Biochemist: The target is a CdvA-like coiled-coil domain-containing protein from the TACK group, possibly just one domain of it: MDDYLECSAKVKRLRKELKRGLGELDEKIHEAIRRYERGEIRLEQYLKLRVELELKRIGIVMENLRRLSKAR

The binder is a nanobody, with this starting sequence: EVQLVESGGRLVRTGGSLRLSCAASGFTSNNYVMGWFRQAPGKEREVVAAIRLRNGETWHADSVKGRFTISRDNAKNTVYLQMNSLKPEDTAVYYCAAIPTPVGPESLNIYWGQGTQVTVSS

The two are predicted to dock like this:
Amino acid sequence: MDDYLECSAKVKRLRKELKRGLGELDEKIHEAIRRYERGEIRLEQYLKLRVELELKRIGIVMENLRRLSKAR
Amino acid sequence: EVQLVESGGRLVRTGGSLRLSCAASGFTSNNYVMGWFRQAPGKEREVVAAIRLRNGETWHADSVKGRFTISRDNAKNTVYLQMNSLKPEDTAVYYCAAIPTPVGPESLNIYWGQGTQVTVSS
Repeated sequence: MDDYLECSAKVKRLRKELKRGLGELDEKIHEAIRRYERGEIRLEQYLKLRVELELKRIGIVMENLRRLSKAR
Repeated sequence: EVQLVESGGRLVRTGGSLRLSCAASGFTSNNYVMGWFRQAPGKEREVVAAIRLRNGETWHADSVKGRFTISRDNAKNTVYLQMNSLKPEDTAVYYCAAIPTPVGPESLNIYWGQGTQVTVSS
């Protein structure tokens, strides 16, 4: 019983951490788009940045899933 | 849904030529950068060439300049990668990607194709 309640609390905390981290990355993606649209960065820079941000996004999700499997 | 299908990958000899195609569907506009990426075994995926569909601006990585050319069919949502003077180090899975340019509902997505294998033998 106590283990179940502690597990549920850990899952809730991990979900909040994921939402916050993804929100920060989403803003960086939108800023990269704005910089490209304004001509502040060129095509190569935009492509490399967008792929880098996508990999970071995947990394946050994968780490969160790994931590969730331990909490269960 | 945006879908990308690569084709044209095969085994070729050093010095040979090959043309890859990327057929796109599901675009609601031409507000994308499209790119060719490649991934060799044990290495990270790298961008090789790109084209902005709206204005035709292109870019090629230094490692392929003079040998590879990205282009598009003006009548279709299809991009090509013409690969000449192929070397064994060009051996990789080649991926097509579409990356939205305006902030909007799909702006957080990168659309990837399934990949096509290019093998360059000595």

How does it sit on the target?

Structural biologist: All structures and binding effects here are computed, not measured. Numbering is sequential along each chain, with no antibody scheme. The nanobody lies against the target's helices, its CDR3 loop reaching from target D26 and H30 across to Y46, R50 and E54. CDR1, CDR2 and part of the framework cover the adjoining surface, including target Y36, L43 and V51.

Biochemist: Is the binder substitution I99→D bad news for binding?

Structural biologist: Yes, predicted binding is weaker. In CDR3, I99 rests against target Y46, L47 and R50, whereas the mutant has no reliable pose. Aspartate probably loses nonpolar packing and puts a charge where it is hard to solvate. I99 stays.

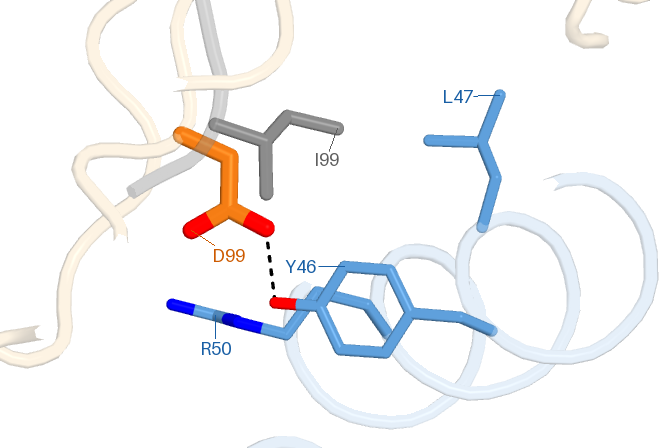
I99→D, with the old side chain in gray, the new one in orange, and target Y46, L47 and R50 in blue. Dashes in these pictures mark polar contacts in a single prediction; the description keeps to bonds found in a majority of the models.

Biochemist: What is the expected outcome of L108→V?

Structural biologist: Likely improved binding, so this becomes the best design so far. Valine touches target D26, I29 and H30 just as leucine does, and binder P100 gains a backbone hydrogen bond to target R50. The shorter side chain may let CDR3 settle closer.

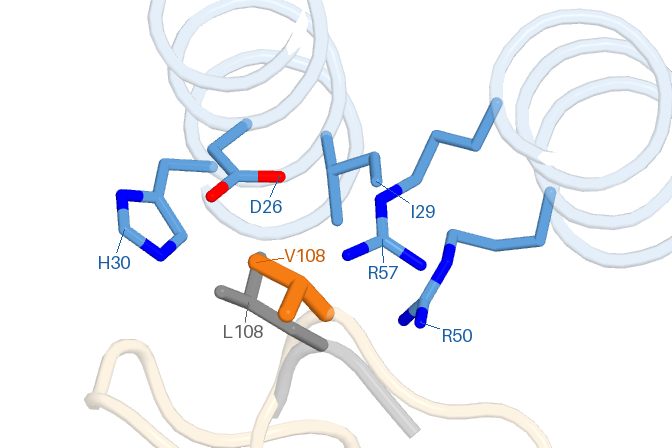
L108→V beside target D26, I29, H30, R50 and R57.

Biochemist: Is the T101→V/N109→Y mutant predicted to bind more strongly?

Structural biologist: Yes, it appears to, and both substitutions carry forward. Valine keeps threonine's contact with target Y36 and adds E37, while tyrosine preserves the backbone hydrogen bond to target R50. Framework F37 also meets target L47. A methyl in place of a hydroxyl may suit the Y36 ring, but neither substitution can be credited alone.

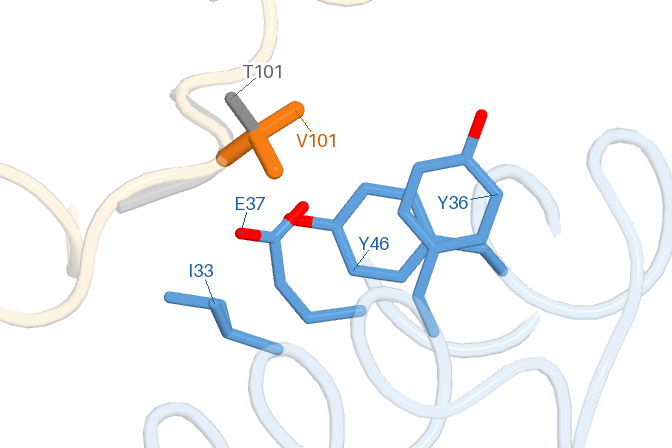
T101→V beside target I33, Y36, E37 and Y46.

Biochemist: Does binding survive V101→I/S107→E intact?

Structural biologist: No, it is predicted to weaken greatly, and both are dropped. Beforehand, V101 lies against target Y36 and E37, and the S107 backbone bonds to target R50. The mutant cannot be placed with confidence, so added bulk, added charge or both could be responsible.

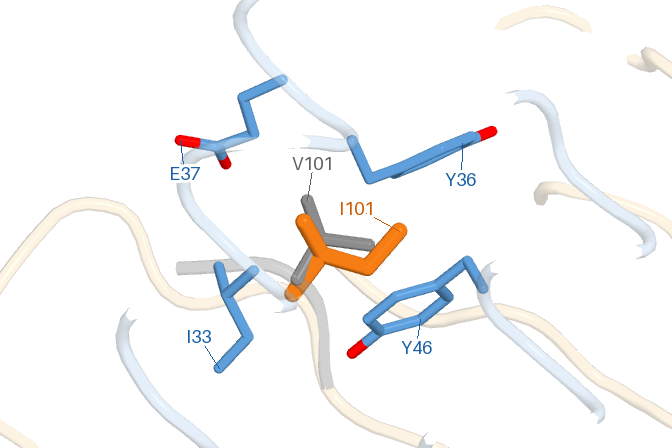
V101→I beside target I33, Y36, E37 and Y46.

Biochemist: Predict the consequence of V108→G for target engagement.

Structural biologist: Probably weaker engagement, so valine stays. In the best design so far it contacts target D26, I29, H30 and R57, while glycine offers only a backbone hydrogen bond to R57. Removing the side chain likely costs packing and loosens the loop.

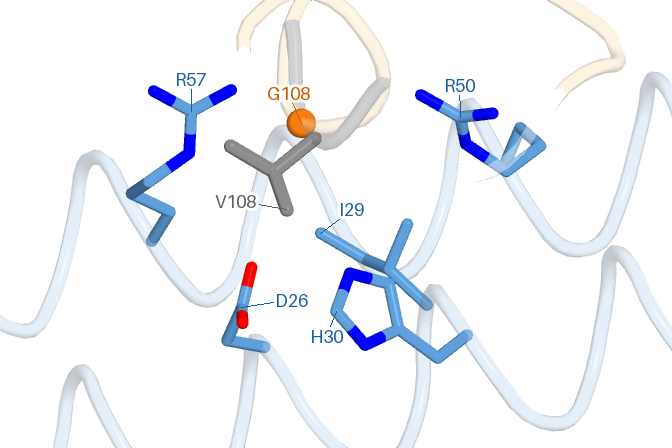
V108→G beside target D26, I29, H30, R50 and R57.

Biochemist: Is S107→R bad news?

Structural biologist: Yes, modelled binding weakens, and serine remains. Its backbone bond to target R50 disappears, and arginine finds no lasting partner. Some neighbours gain contacts, but binder F37, V47 and V103 lose theirs with target L47, K48 and H30, respectively. A long, positive side chain near R50 may shift the whole nanobody.

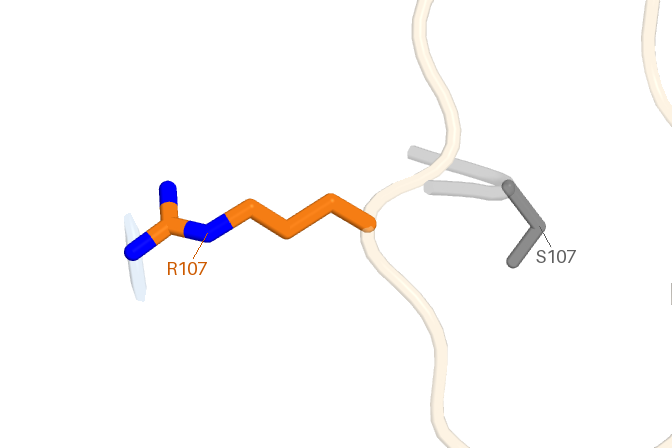
S107→R, with the old binder laid onto the new pose and no target residue close enough to draw.

Biochemist: How should P100→M compare with the best design so far?

Structural biologist: Binding is expected to be severely impaired, so proline stays. The P100 backbone hydrogen-bonds to target Y46 and R50, and the mutant has no dependable pose. Proline's ring may hold CDR3 in the shape this surface needs.

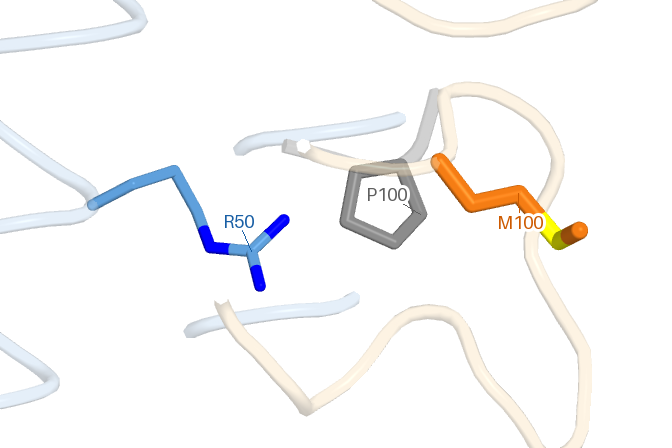
P100→M beside target R50.

Biochemist: Is the S107→K mutant predicted to bind more strongly?

Structural biologist: No, it appears far weaker and is set aside. Lysine makes no stable contact and loses serine's backbone bond to target R50, although binder V108 picks one up. Binder F37, V47 and A50 lose packing against the target's L43 to K48 stretch. As with arginine, length and positive charge seem poorly suited here.

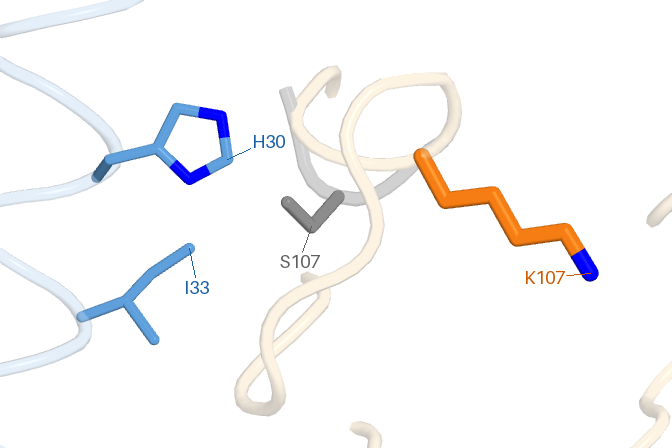
S107→K beside target H30 and I33.

Biochemist: Does binding survive P102→N intact?

Structural biologist: Yes, and it is predicted to improve, so N102 carries forward. Either residue only grazes target I33. Binder V101 trades target E37 for Y46, and framework F37 loses target L47. Removing this proline may relax CDR3, but the contacts offer no clear explanation.

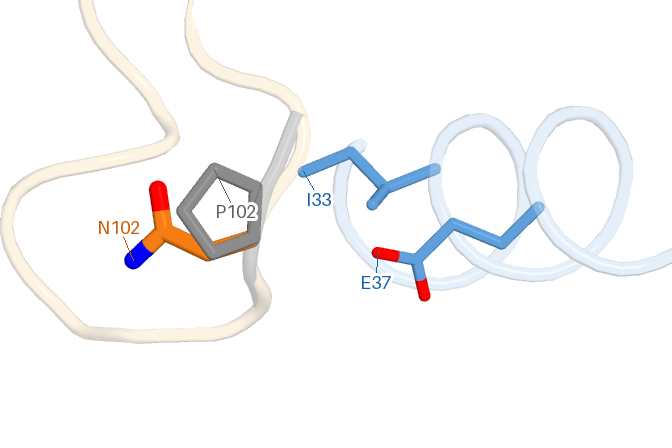
P102→N beside target I33 and E37.

Biochemist: What does N30→R in the binder do to predicted engagement?

Structural biologist: Probably nothing much, and asparagine is retained. Neither side chain at this CDR1 position makes consistent contact with the target, which may be why the added charge matters little.

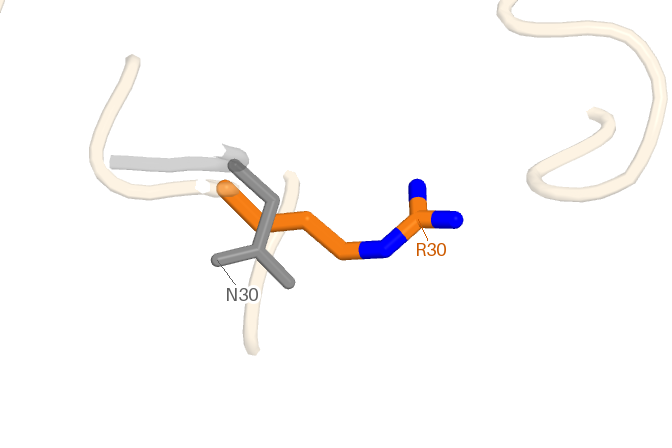
Binder N30→R, with no target residue near enough to draw.

Biochemist: Is P100→F bad news for binding?

Structural biologist: Yes, the predicted loss is large, and proline stays. The backbone bonds to target Y46 and R50 persist, but binder V33 loses target Y36 and Y46, and binder S107 loses a hydrogen bond to target H30. Replacing the compact, rigid proline seems to disturb the surrounding fit.

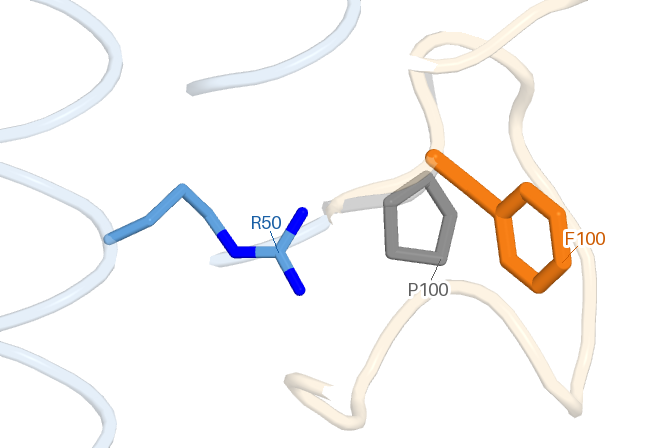
P100→F beside target R50.

Biochemist: Give the expected outcome of V103→L/S107→I.

Structural biologist: Likely comparable binding, so neither is adopted. Leucine keeps valine's contacts with target H30 and I33 and adds R34. Isoleucine exchanges serine's hydrogen bonds to target H30 and R50 for packing against D26, I29 and H30. Binder Y109 gains a hydrogen bond to target D26, while binder V33 loses target Y36 and Y46. The gains and losses may cancel.

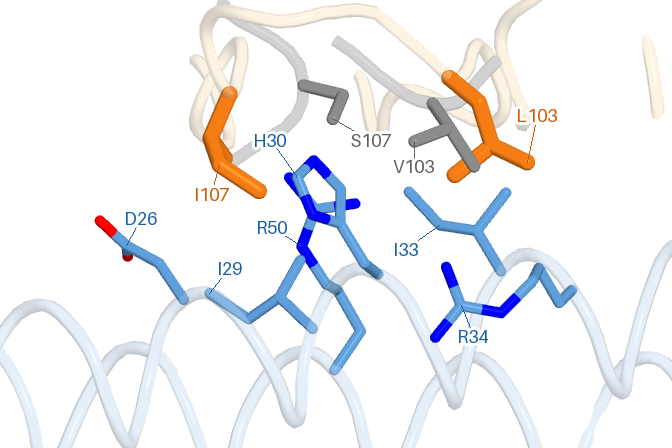
V103→L/S107→I beside target D26, I29, H30, I33, R34 and R50.

Biochemist: Is the I110→Y mutant predicted to bind more strongly?

Structural biologist: No, it appears to bind much more weakly, so I110 remains. This CDR3 isoleucine nestles against target R50, V51 and E54. Tyrosine adds a hydrogen bond to the R50 backbone but loses V51, and binder Y109 loses its backbone bond to R50. The ring is probably too bulky for this spot.

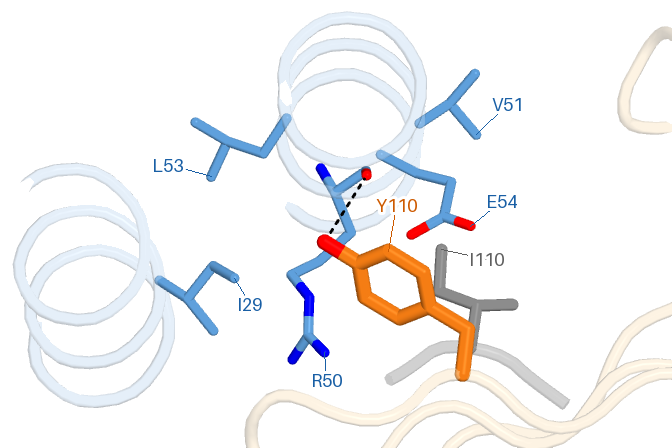
I110→Y beside target I29, R50, V51, L53 and E54.

Biochemist: Does binding survive W59→N intact?

Structural biologist: Yes, it is predicted to be about the same, and tryptophan stays. In CDR2, asparagine still touches target L43 and E44 but lacks tryptophan's hydrogen bond to E44. Some packing is lost elsewhere, perhaps offset by a new bond from binder E57 to the backbone of target L43.

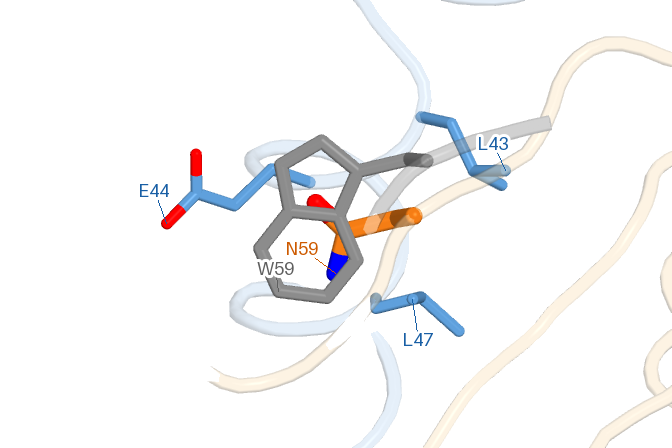
W59→N beside target L43, E44 and L47.

Biochemist: Predict the consequence of V101→T/V108→L.

Structural biologist: Probably no change in engagement, so the valines remain. Threonine keeps target Y36 but loses Y46, while leucine keeps target D26, I29 and H30 and adds a backbone bond to R57. Both are starting residues, so the earlier advantage of V108 may depend on the rest of the loop.

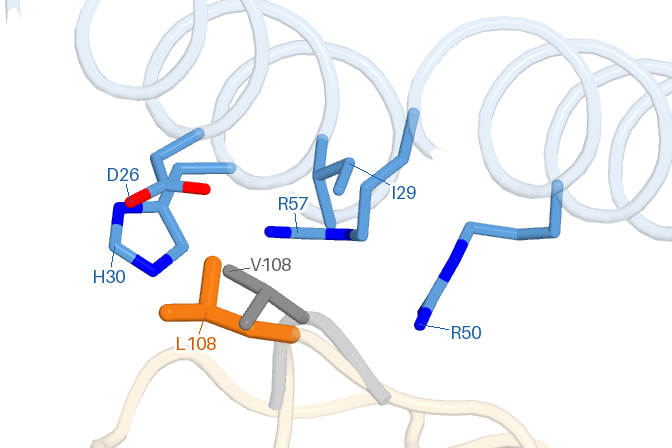
V108→L beside target D26, I29, H30, R50 and R57.

Biochemist: Is N102→F bad news?

Structural biologist: No, it's good news for predicted binding, and F102 is kept. Like asparagine, phenylalanine only brushes target I33, and binder V101 loses its contact with target Y46. These contacts don't explain the gain.

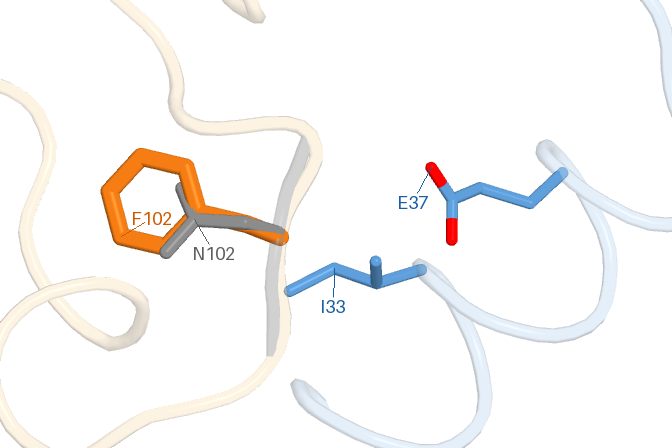
N102→F beside target I33 and E37.

Biochemist: Which design comes out best overall?

Structural biologist: The one carrying T101→V/P102→F/L108→V/N109→Y, all in CDR3: EVQLVESGGRLVRTGGSLRLSCAASGFTSNNYVMGWFRQAPGKEREVVAAIRLRNGETWHADSVKGRFTISRDNAKNTVYLQMNSLKPEDTAVYYCAAIPVFVGPESVYIYWGQGTQVTVSS

It is predicted to bind far better than the start, with moderate confidence in the modelled interface.

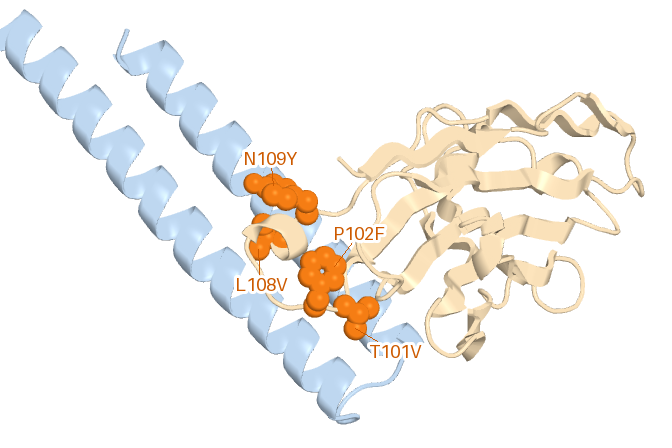
The final complex, with the target in pale blue, the binder in pale orange and the side chains that differ from the start as orange spheres.

Biochemist: What does this target want from a binder?

Structural biologist: The predictions favor a CDR3 whose backbone hydrogen-bonds to target R50 through positions 100, 107 and 109, surrounded by branched nonpolar side chains. These are I99 against target Y46, V101 against Y36, V103 against H30 and I33, valine or leucine at 108 against I29, and I110 against R50 and E54. Binder V33 and W59 cover the area around target L43, though asparagine also serves at 59.

They also favor proline at 100, a small serine at 107 and, for unclear reasons, phenylalanine at 102. Isoleucine at 107 is tolerated alongside L103, and Y109 has support only as part of a pair. They argue against aspartate at 99, methionine or phenylalanine at 100, long positive side chains at 107, glycine at 108 and tyrosine at 110.